# Supplementary Note: Sequence Changes in a Nanobody Against a Planctomycetota Amidohydrolase

The target is an amidohydrolase from Planctomycetota; the sequence shown may be a single domain of it.

Target sequence: MTITEKMAEVDDLLTHVWMVRTFLKHSEEAEEDEDLQKVHRMLYDYMHTLGVFWDKRDAEGYIGQASRKWHRLRNAKDQFVELQPEISTHMNFQMARRSLEQAVDKIGRLLGTVS

Starting nanobody, with residues counted sequentially along the chain: QVQLQESGGGVVGPGGSLRLACAFSGRTFSDYAIAWFRQTPGEERDFVAAISPRGTLQSYGDFVEGRFTITRDNAKNTVNLQMNFLKPEDTADYYCAAFTMYLGSEDDPYWGQGTQVTVSS

Predicted complex (target, then binder):
Amino acid sequence: MTITEKMAEVDDLLTHVWMVRTFLKHSEEAEEDEDLQKVHRMLYDYMHTLGVFWDKRDAEGYIGQASRKWHRLRNAKDQFVELQPEISTHMNFQMARRSLEQAVDKIGRLLGTVS
Amino acid sequence: QVQLQESGGGVVGPGGSLRLACAFSGRTFSDYAIAWFRQTPGEERDFVAAISPRGTLQSYGDFVEGRFTITRDNAKNTVNLQMNFLKPEDTADYYCAAFTMYLGSEDDPYWGQGTQVTVSS
């Protein structure tokens, strides 16, 4: 897999993460829960810094930044996994949790991070 | 300006099939993840399915139970939802929505107008 193909695949998965972030940000639950607000802000912050590298088609810069900050993305996922059953048992929140777990796990494997 | 148009809804008997389409225009389609939601009057929109921009990840709501398949064709700027073994409880308005994370993009997803699916009751 070339570095350019890796960037494209990570970016593909991060757009799925963005869908989860957008759901959380617009939820009524997030208006009332500071921990949930922190989660969707952490997701935004991780993805926001990659846009510059994407716009320049700088695959090495993109993968380097994604790898350097990956623990922040994992931490956001871990926090949401803990929060989700306390916040809502509604199917949309359960799906958001599973989608985030799947996407972050795949990103971690592509970046060569195991934990 | 992104525009989404759903089609393929209709009336079908229990156990039947329908294929919904979501047509995308106005921006670069391959930059967007697409999701399907459904809604009955007086209720919240329920997640049905989603597909990442390149299709490397698909997600489904638990009620789908393997009956629906989401696919995308980036050459035609469309996403399809193949719905098989339809049940009366699948009766709803079905909406597609588009999501992107590019710098300067709006926080809100783009929504289509919806297409009605009715399974005979």
């Amino acid at each position: 897999m070339t570095i350019t193909e890796k960037m494209a695949e990570v970016d593909d998965l991060l757009t799925h993460v963005w869908m989860v972030r957008t759901f959380l940000k617009h939820s009524e639950e997030a208006e009332e829960d500071e921990d949930l607000q922190k989660v969707h802000r952490m997701l935004y912050d991780y993805m926001h810094t990659l846009g510059v590298f994407w716009d320049k088609r700088d695959a090495e810069g993109y993968i380097g930044q994604a790898s350097r900050k990956w623990h922040r993305l994992r931490n956001a996922k871990d926090q949401f996994v803990e929060l989700q059953p306390e916040i809502s048992t509604h199917m949309n929140f359960q799906m958001a949790r599973r989608s985030l777990e799947q996407a972050v796990d795949k990103i971690g494997r592509l970046l060569g991070t195991v934990s | 300006q992104v525009q989404l148009q759903e089609s393929g809804g209709g009336v079908v008997g229990p156990g039947g099939s329908l294929r919904l389409a979501c047509a995308f225009s106005g921006r670069t389609f391959s930059d967007y993840a697409i999701a399907w939601f459904r809604q009955t009057p007086g209720e919240e929109r329920d997640f049905v399915a989603a597909i990442s921009p390149r299709g490397t990840l698909q997600s489904y709501g638990d009620f789908v139970e393997g009956r629906f398949t989401i696919t995308r064709d980036n050459a035609k700027n469309t996403v399809n939802l193949q719905m098989n073994f339809l049940k009366p409880e699948d009766t709803a308005d079905y909406y597609c929505a588009a999501f992107t994370m590019y710098l300067g993009s709006e926080d809100d997803p783009y929504w289509g107008q919806g297409t009605q699916v009715t399974v005979s009751s």

Every structure, contact and outcome below is computed by a structural model, not measured, and should be read as likely but unverified.

## F to Y at position 99, L to G at position 103

Combining F to Y at position 99 with L to G at position 103, both in CDR3, gives a design that is predicted to bind better than the starting nanobody. Both mutations are carried forward. Y99 rests against target residues M19 and T22, just as F99 does, and position 103 has no lasting target contact before or after. Elsewhere, binder residue P53 loses its packing against D12. The contacts do not explain the gain, and the two mutations cannot be separated here.

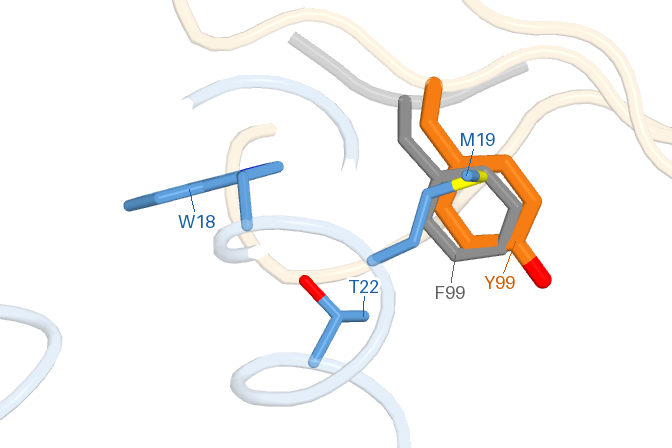
Close-up of F to Y at position 99, with the old side chain in gray, the new one in orange and target residues W18, M19 and T22 in blue. The close-ups each come from a single predicted structure, whose polar contacts are dashed; only those that persist from model to model count as bonds in the text.

## Y to L at position 99

Y to L at position 99, made alone, is predicted to bind far worse than the parent, which is kept. In the parent, Y99 lies against target residues M19 and T22. L99 still touches T22 but exchanges M19 for W18. Two contacts even appear elsewhere, from binder D62 to M95 and from binder M101 to D11, without rescuing the design. A likely reason is the loss of the aromatic ring, which leucine's smaller greasy side chain does not replace.

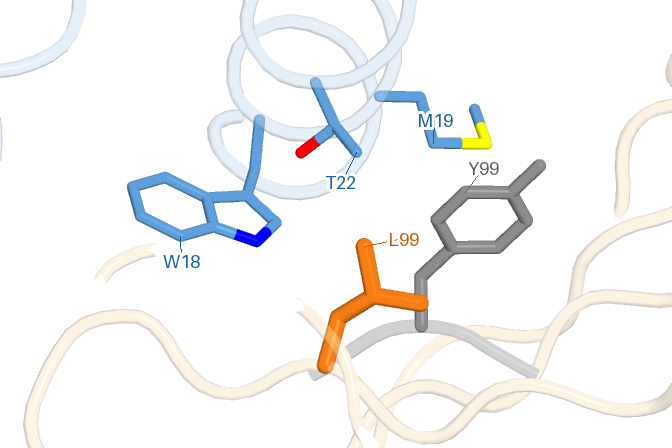
Close-up of Y to L at position 99, with target residues W18, M19 and T22.

## T to S at position 56, Y to R at position 102

This design pairs T to S at position 56 in CDR2 with Y to R at position 102 in CDR3, and it is predicted to bind better than the parent. Both mutations are carried forward. S56 keeps its hydrogen bonds to D12 and K106 and adds one to E9. At position 102, tyrosine's hydrogen bond to D11 becomes a salt bridge from arginine, while packing against W54 remains. The opposite charges of R102 and D11 probably help, although the share owed to each mutation is unresolved.

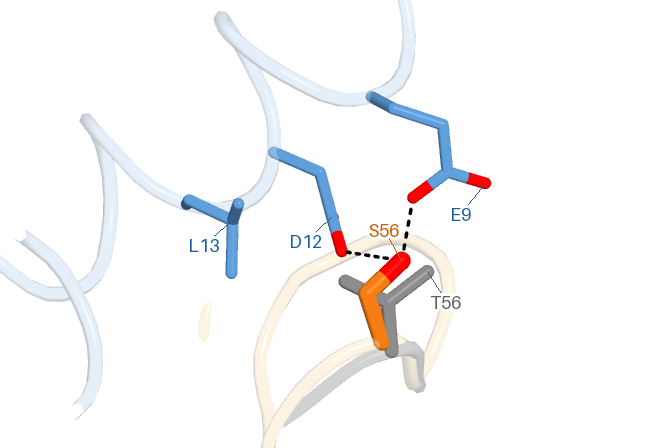
Close-up of T to S at position 56, with target residues E9, D12 and L13.

## S to Y at position 52, S to Q at position 59

With S to Y at position 52 and S to Q at position 59, both in CDR2, the design is predicted to bind far worse, and the parent stays. S52 hydrogen-bonds to D12 on the target; Y52 turns to H16 instead, bonding to it and packing against it. Q59 keeps a hydrogen bond to S99 and gains one to Q102, but loses the one to H16. Binder S56 also gives up E9, and L57 loses H16 and Q102. The bulk of tyrosine may disturb this closely packed loop, though the pair does not show which mutation is costly.

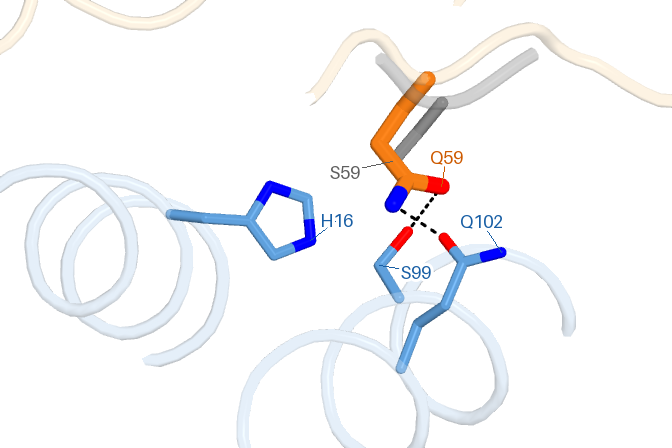
Close-up of S to Q at position 59, with target residues H16, S99 and Q102.

## S to R at position 56, Y to V at position 99

S to R at position 56 and Y to V at position 99 together make a design that is predicted to bind worse than the parent, so neither is kept. R56 forms a salt bridge with E9 and packs against E9 and D12, but its backbone no longer bonds to K106. V99 still reaches M19 yet loses T22, and binder M101 loses D11. Valine lacks the ring of tyrosine, which may outweigh the added charge pairing at position 56.

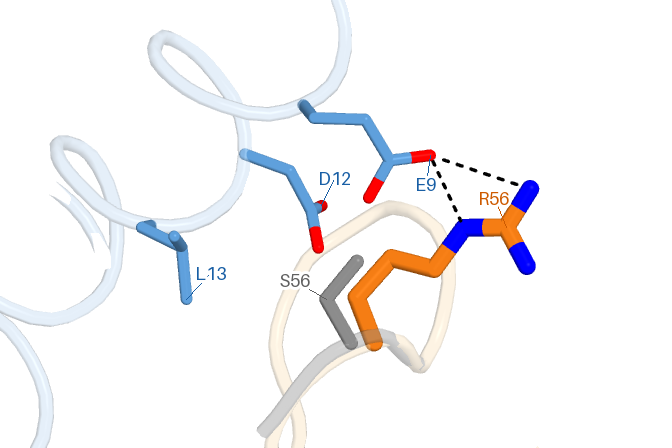
Close-up of S to R at position 56, with target residues E9, D12 and L13.

## D to T at position 31, R to G at position 102

D to T at position 31 in CDR1, made with R to G at position 102, is predicted to bind worse than the parent, which is retained. Position 31 is only at the fringe of target residue T15 with either side chain. Glycine at 102, by contrast, has no side chain to keep the salt bridge with D11 or the packing against W54. A new backbone hydrogen bond from binder D107 to H26 does not make up the difference. Losing the arginine is the likelier cause, though the pair leaves this open.

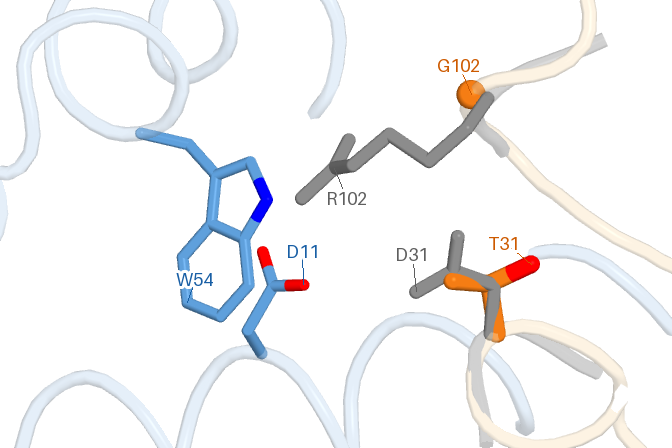
Close-up of R to G at position 102 and D to T at position 31, with target residues D11 and W54.

## A to G at position 35, P to V at position 53

A design with A to G at position 35 in CDR1 and P to V at position 53 in CDR2 is predicted to bind worse, and the parent stands. A35 makes only slight contact with M19 on the target, and glycine makes none. P53 packs against D12 and T15; V53 keeps T15 and gains a backbone hydrogen bond to D12. With so little lost at the interface, the contacts do not account for the result. Changed backbone flexibility is one possibility, since glycine is freer than alanine and valine is freer than proline.

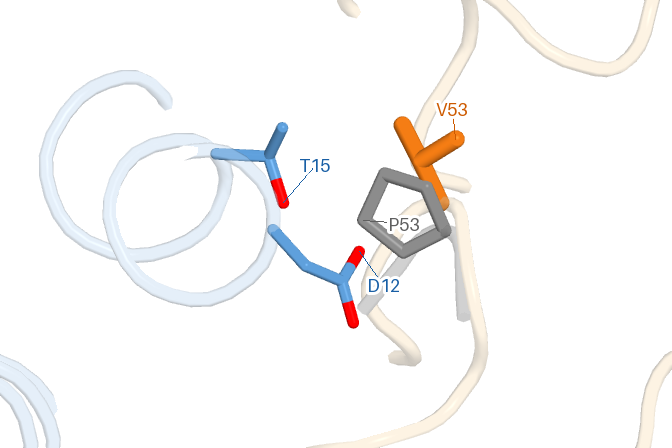
Close-up of P to V at position 53, with target residues D12 and T15.

## S to R at position 52, G to D at position 55

Introducing S to R at position 52 and G to D at position 55, two charged residues in CDR2, is predicted to bind far worse than the parent, which remains. R52 gains a salt bridge with D12 and packs against D12, L13 and H16. D55, however, places a negative charge near E9 and D12, which are also negative. Binder S56 loses its hydrogen bond to E9 and its backbone bond to D12, and A33 loses M19. Repulsion around D55 is a plausible cause, but the arginine could also contribute.

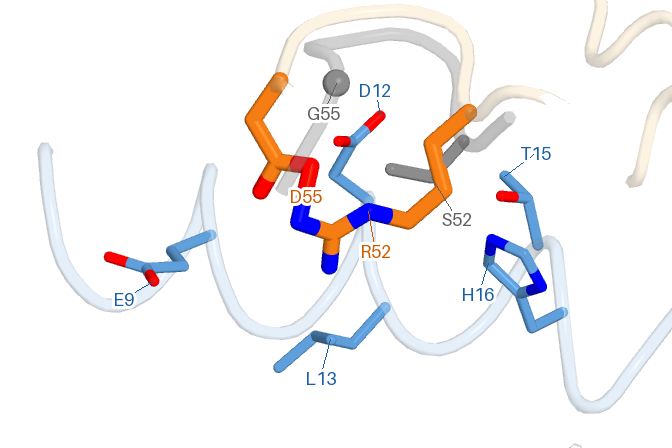
Close-up of S to R at position 52 and G to D at position 55, with target residues E9, D12, L13, T15 and H16.

## S to Y at position 52, Y to H at position 99

Here S to Y at position 52 returns with a different partner, Y to H at position 99, and the design is predicted to bind far worse. The parent is unchanged. Y52 again leaves D12 for H16 on the target. H99 keeps M19 but loses T22. Hydrogen bonds from binder S56 to E9 and from S59 to H16 also disappear. Tyrosine's size at position 52 is a reasonable suspect, as it accompanies a large loss in both pairings, but it is never tested alone.

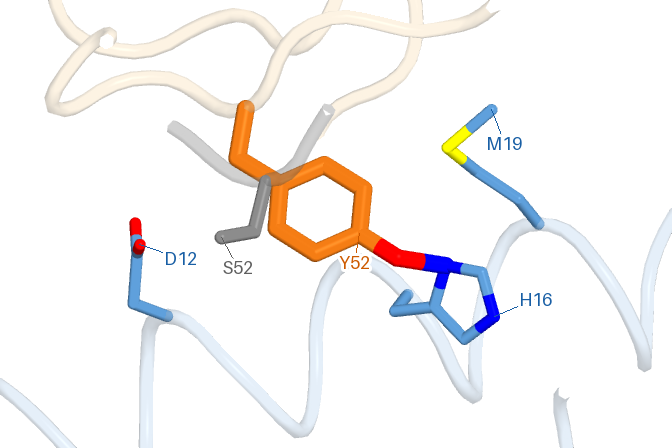
Close-up of S to Y at position 52, with target residues D12, H16 and M19.

## L to M at position 57, M to I at position 101

Swapping L to M at position 57 in CDR2 and M to I at position 101 in CDR3 is predicted to bind about as well as the parent, so the parent is kept. M57 holds on to L13, H16, Q102 and A103, loses K106 and gains a backbone hydrogen bond to H16. I101 stays against L14, T15, W18 and M47 and loses only D11. Each swap keeps a mid-sized nonpolar side chain, which fits the unchanged outcome.

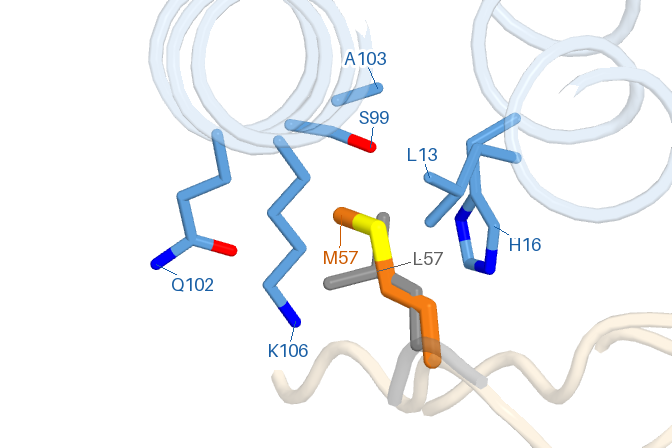
Close-up of L to M at position 57, with target residues L13, H16, S99, Q102, A103 and K106.

## A to Y at position 33, R to L at position 54

A to Y at position 33 in CDR1, alongside R to L at position 54 in CDR2, is predicted to bind far worse than the parent, which stays. Y33 gains contacts with T15 and H16, including a hydrogen bond to H16, and keeps M19. L54 retains everything R54 has: packing against A8 and D12 and a backbone hydrogen bond to D12. Meanwhile binder A50 loses M19, S59 loses its bond to H16 and M101 loses D11. The large tyrosine may crowd its neighbors, although its effect is not isolated.

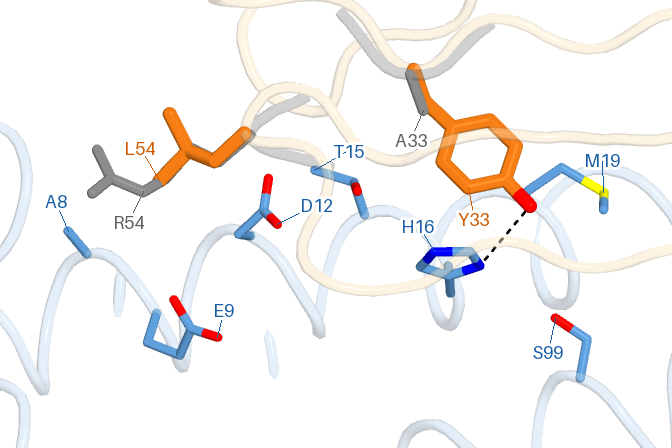
Close-up of R to L at position 54 and A to Y at position 33, with target residues A8, E9, D12, T15, H16, M19 and S99.

## R to F at position 54, S to R at position 56

R to F at position 54 combined with S to R at position 56 is predicted to bind about the same as the parent, and neither is adopted. F54 keeps the backbone hydrogen bond to D12 but loses A8. R56 packs against E9 and D12, this time without a salt bridge, and its backbone bond to K106 is gone. The backbone bonds to D12 at both positions survive, which may be why the side chains can vary.

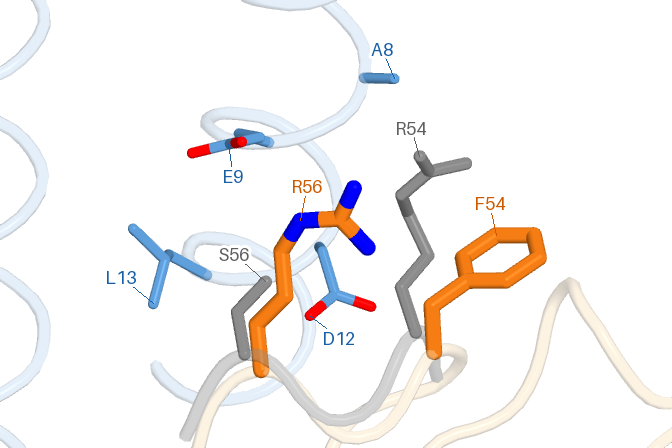
Close-up of S to R at position 56 and R to F at position 54, with target residues A8, E9, D12 and L13.

## S to G at position 59, Y to F at position 99

S to G at position 59 with Y to F at position 99 yields a design that is predicted to bind about as well as the parent, which is retained. Glycine at 59 gives up the hydrogen bonds to H16 and S99 on the target. F99 preserves the packing against M19 and T22, while binder M101 loses D11. The aromatic ring at position 99 seems to matter more than its hydroxyl group.

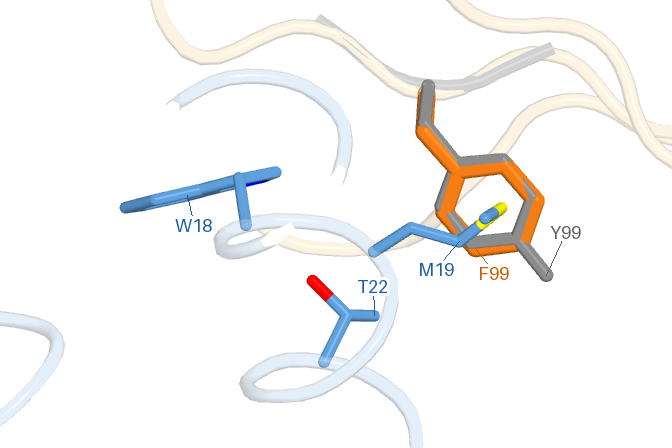
Close-up of Y to F at position 99, with target residues W18, M19 and T22.

## R to F at position 102

R to F at position 102, made alone, is predicted to bind worse than the parent, so R102 stays. Phenylalanine still packs against W54 but cannot form the salt bridge with D11, and binder M101 loses its contact with D11 as well. Because the W54 contact persists, the missing positive charge is the likely reason.

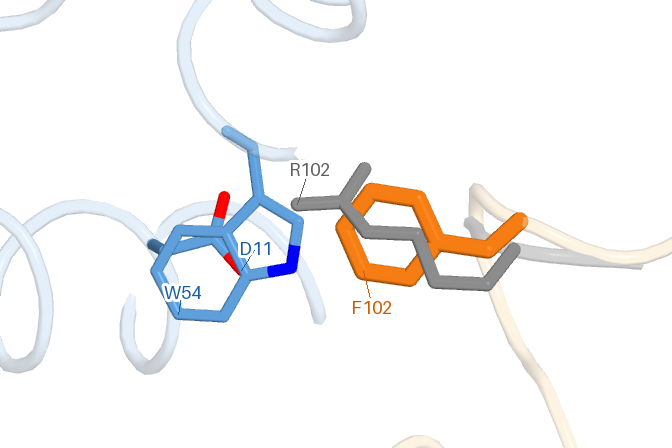
Close-up of R to F at position 102, with target residues D11 and W54.

## I to H at position 51

I to H at position 51 in CDR2 is predicted to bind about the same as the parent, which is kept. Either side chain only grazes H16 on the target. Small shifts nearby offset one another: G55 gains a backbone hydrogen bond to D12 and S56 packs against D12 and L13, while S52 loses packing against D12, S56 loses E9 and L57 loses L13. A side chain so marginal to the interface probably has little influence.

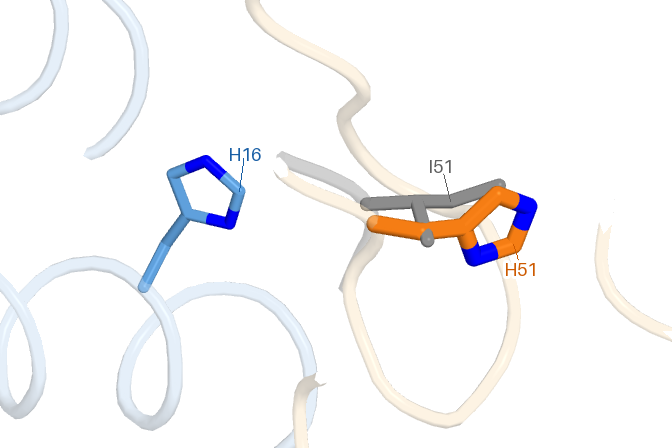
Close-up of I to H at position 51, with target residue H16.

## G to A at position 55

G to A at position 55 is predicted to bind about the same as the parent, and glycine is kept. Both residues lie at the edge of contact with D12, and the only listed change is the loss of the hydrogen bond from binder S56 to E9. Alanine adds little bulk and no charge, which fits the neutral result.

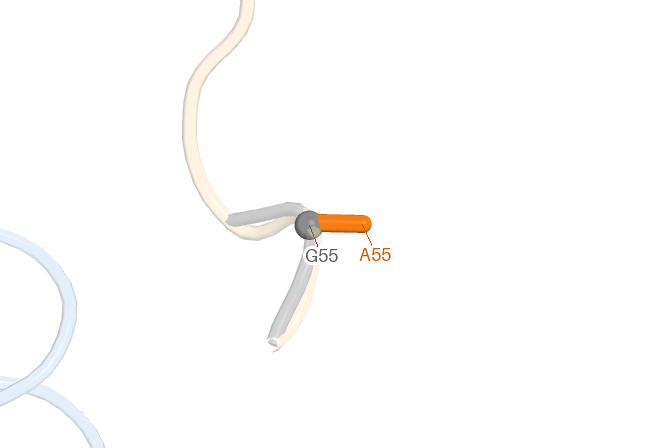
Close-up of G to A at position 55, where no target residue is close enough to be drawn.

## S to T at position 52

S to T at position 52 is predicted to bind better than the parent and is carried forward. T52 keeps the hydrogen bond to D12 and the packing against it, and also reaches H16. Binder S56 gains packing against D12 and L13, while L57 loses L13 and S59 loses its bond to H16. The extra methyl group of threonine likely adds contact without sacrificing the hydroxyl.

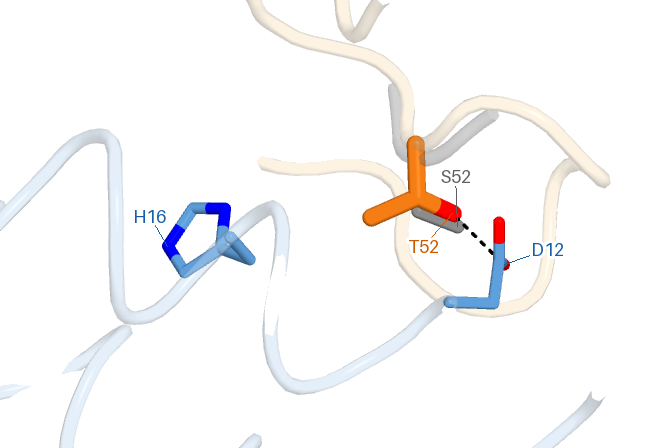
Close-up of S to T at position 52, with target residues D12 and H16.

## The final design

The last parent is the best design overall and is predicted to bind far better than the starting nanobody. It carries T52, S56, Y99, R102 and G103.

Final nanobody sequence: QVQLQESGGGVVGPGGSLRLACAFSGRTFSDYAIAWFRQTPGEERDFVAAITPRGSLQSYGDFVEGRFTITRDNAKNTVNLQMNFLKPEDTADYYCAAYTMRGGSEDDPYWGQGTQVTVSS

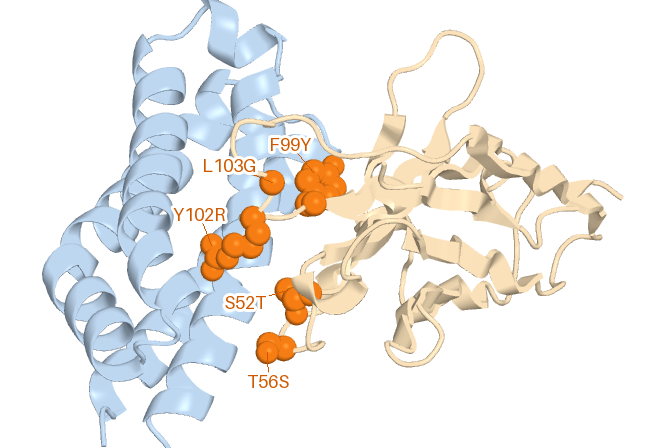
The whole final complex, with the target in pale blue, the binder in pale orange and the side chains that differ from the start as orange spheres.

## What this target wants from a binder

The predictions favor a binder that meets the target's helices with an aromatic ring, a positive charge and a compact, polar CDR2. At position 99, the ring belongs against M19 and T22: tyrosine and phenylalanine both serve, leucine alone is far worse, and valine and histidine appear only in weaker pairs. At position 102, arginine is favored for pairing with D11 beside W54; phenylalanine alone costs predicted binding, and glycine does so in a pair.

Position 52 favors a small hydroxyl side chain facing D12, with threonine ahead of serine. Tyrosine and arginine there occur only in far worse pairs, so they are best avoided, with some doubt. Position 55 accepts glycine or alanine, while aspartate near E9 and D12 looks risky. Serine at 56 suits the same acidic patch, though arginine can be tolerated there. Positions 57 and 101 call for nonpolar side chains, and position 33 probably for a small one.

Positions 51, 54 and 59 look more forgiving. The framework contacts of R45, D46, F47, D62 and F63, and the charged or polar contacts of D107 and D108, persist in the final model but were never varied, so their importance remains untested.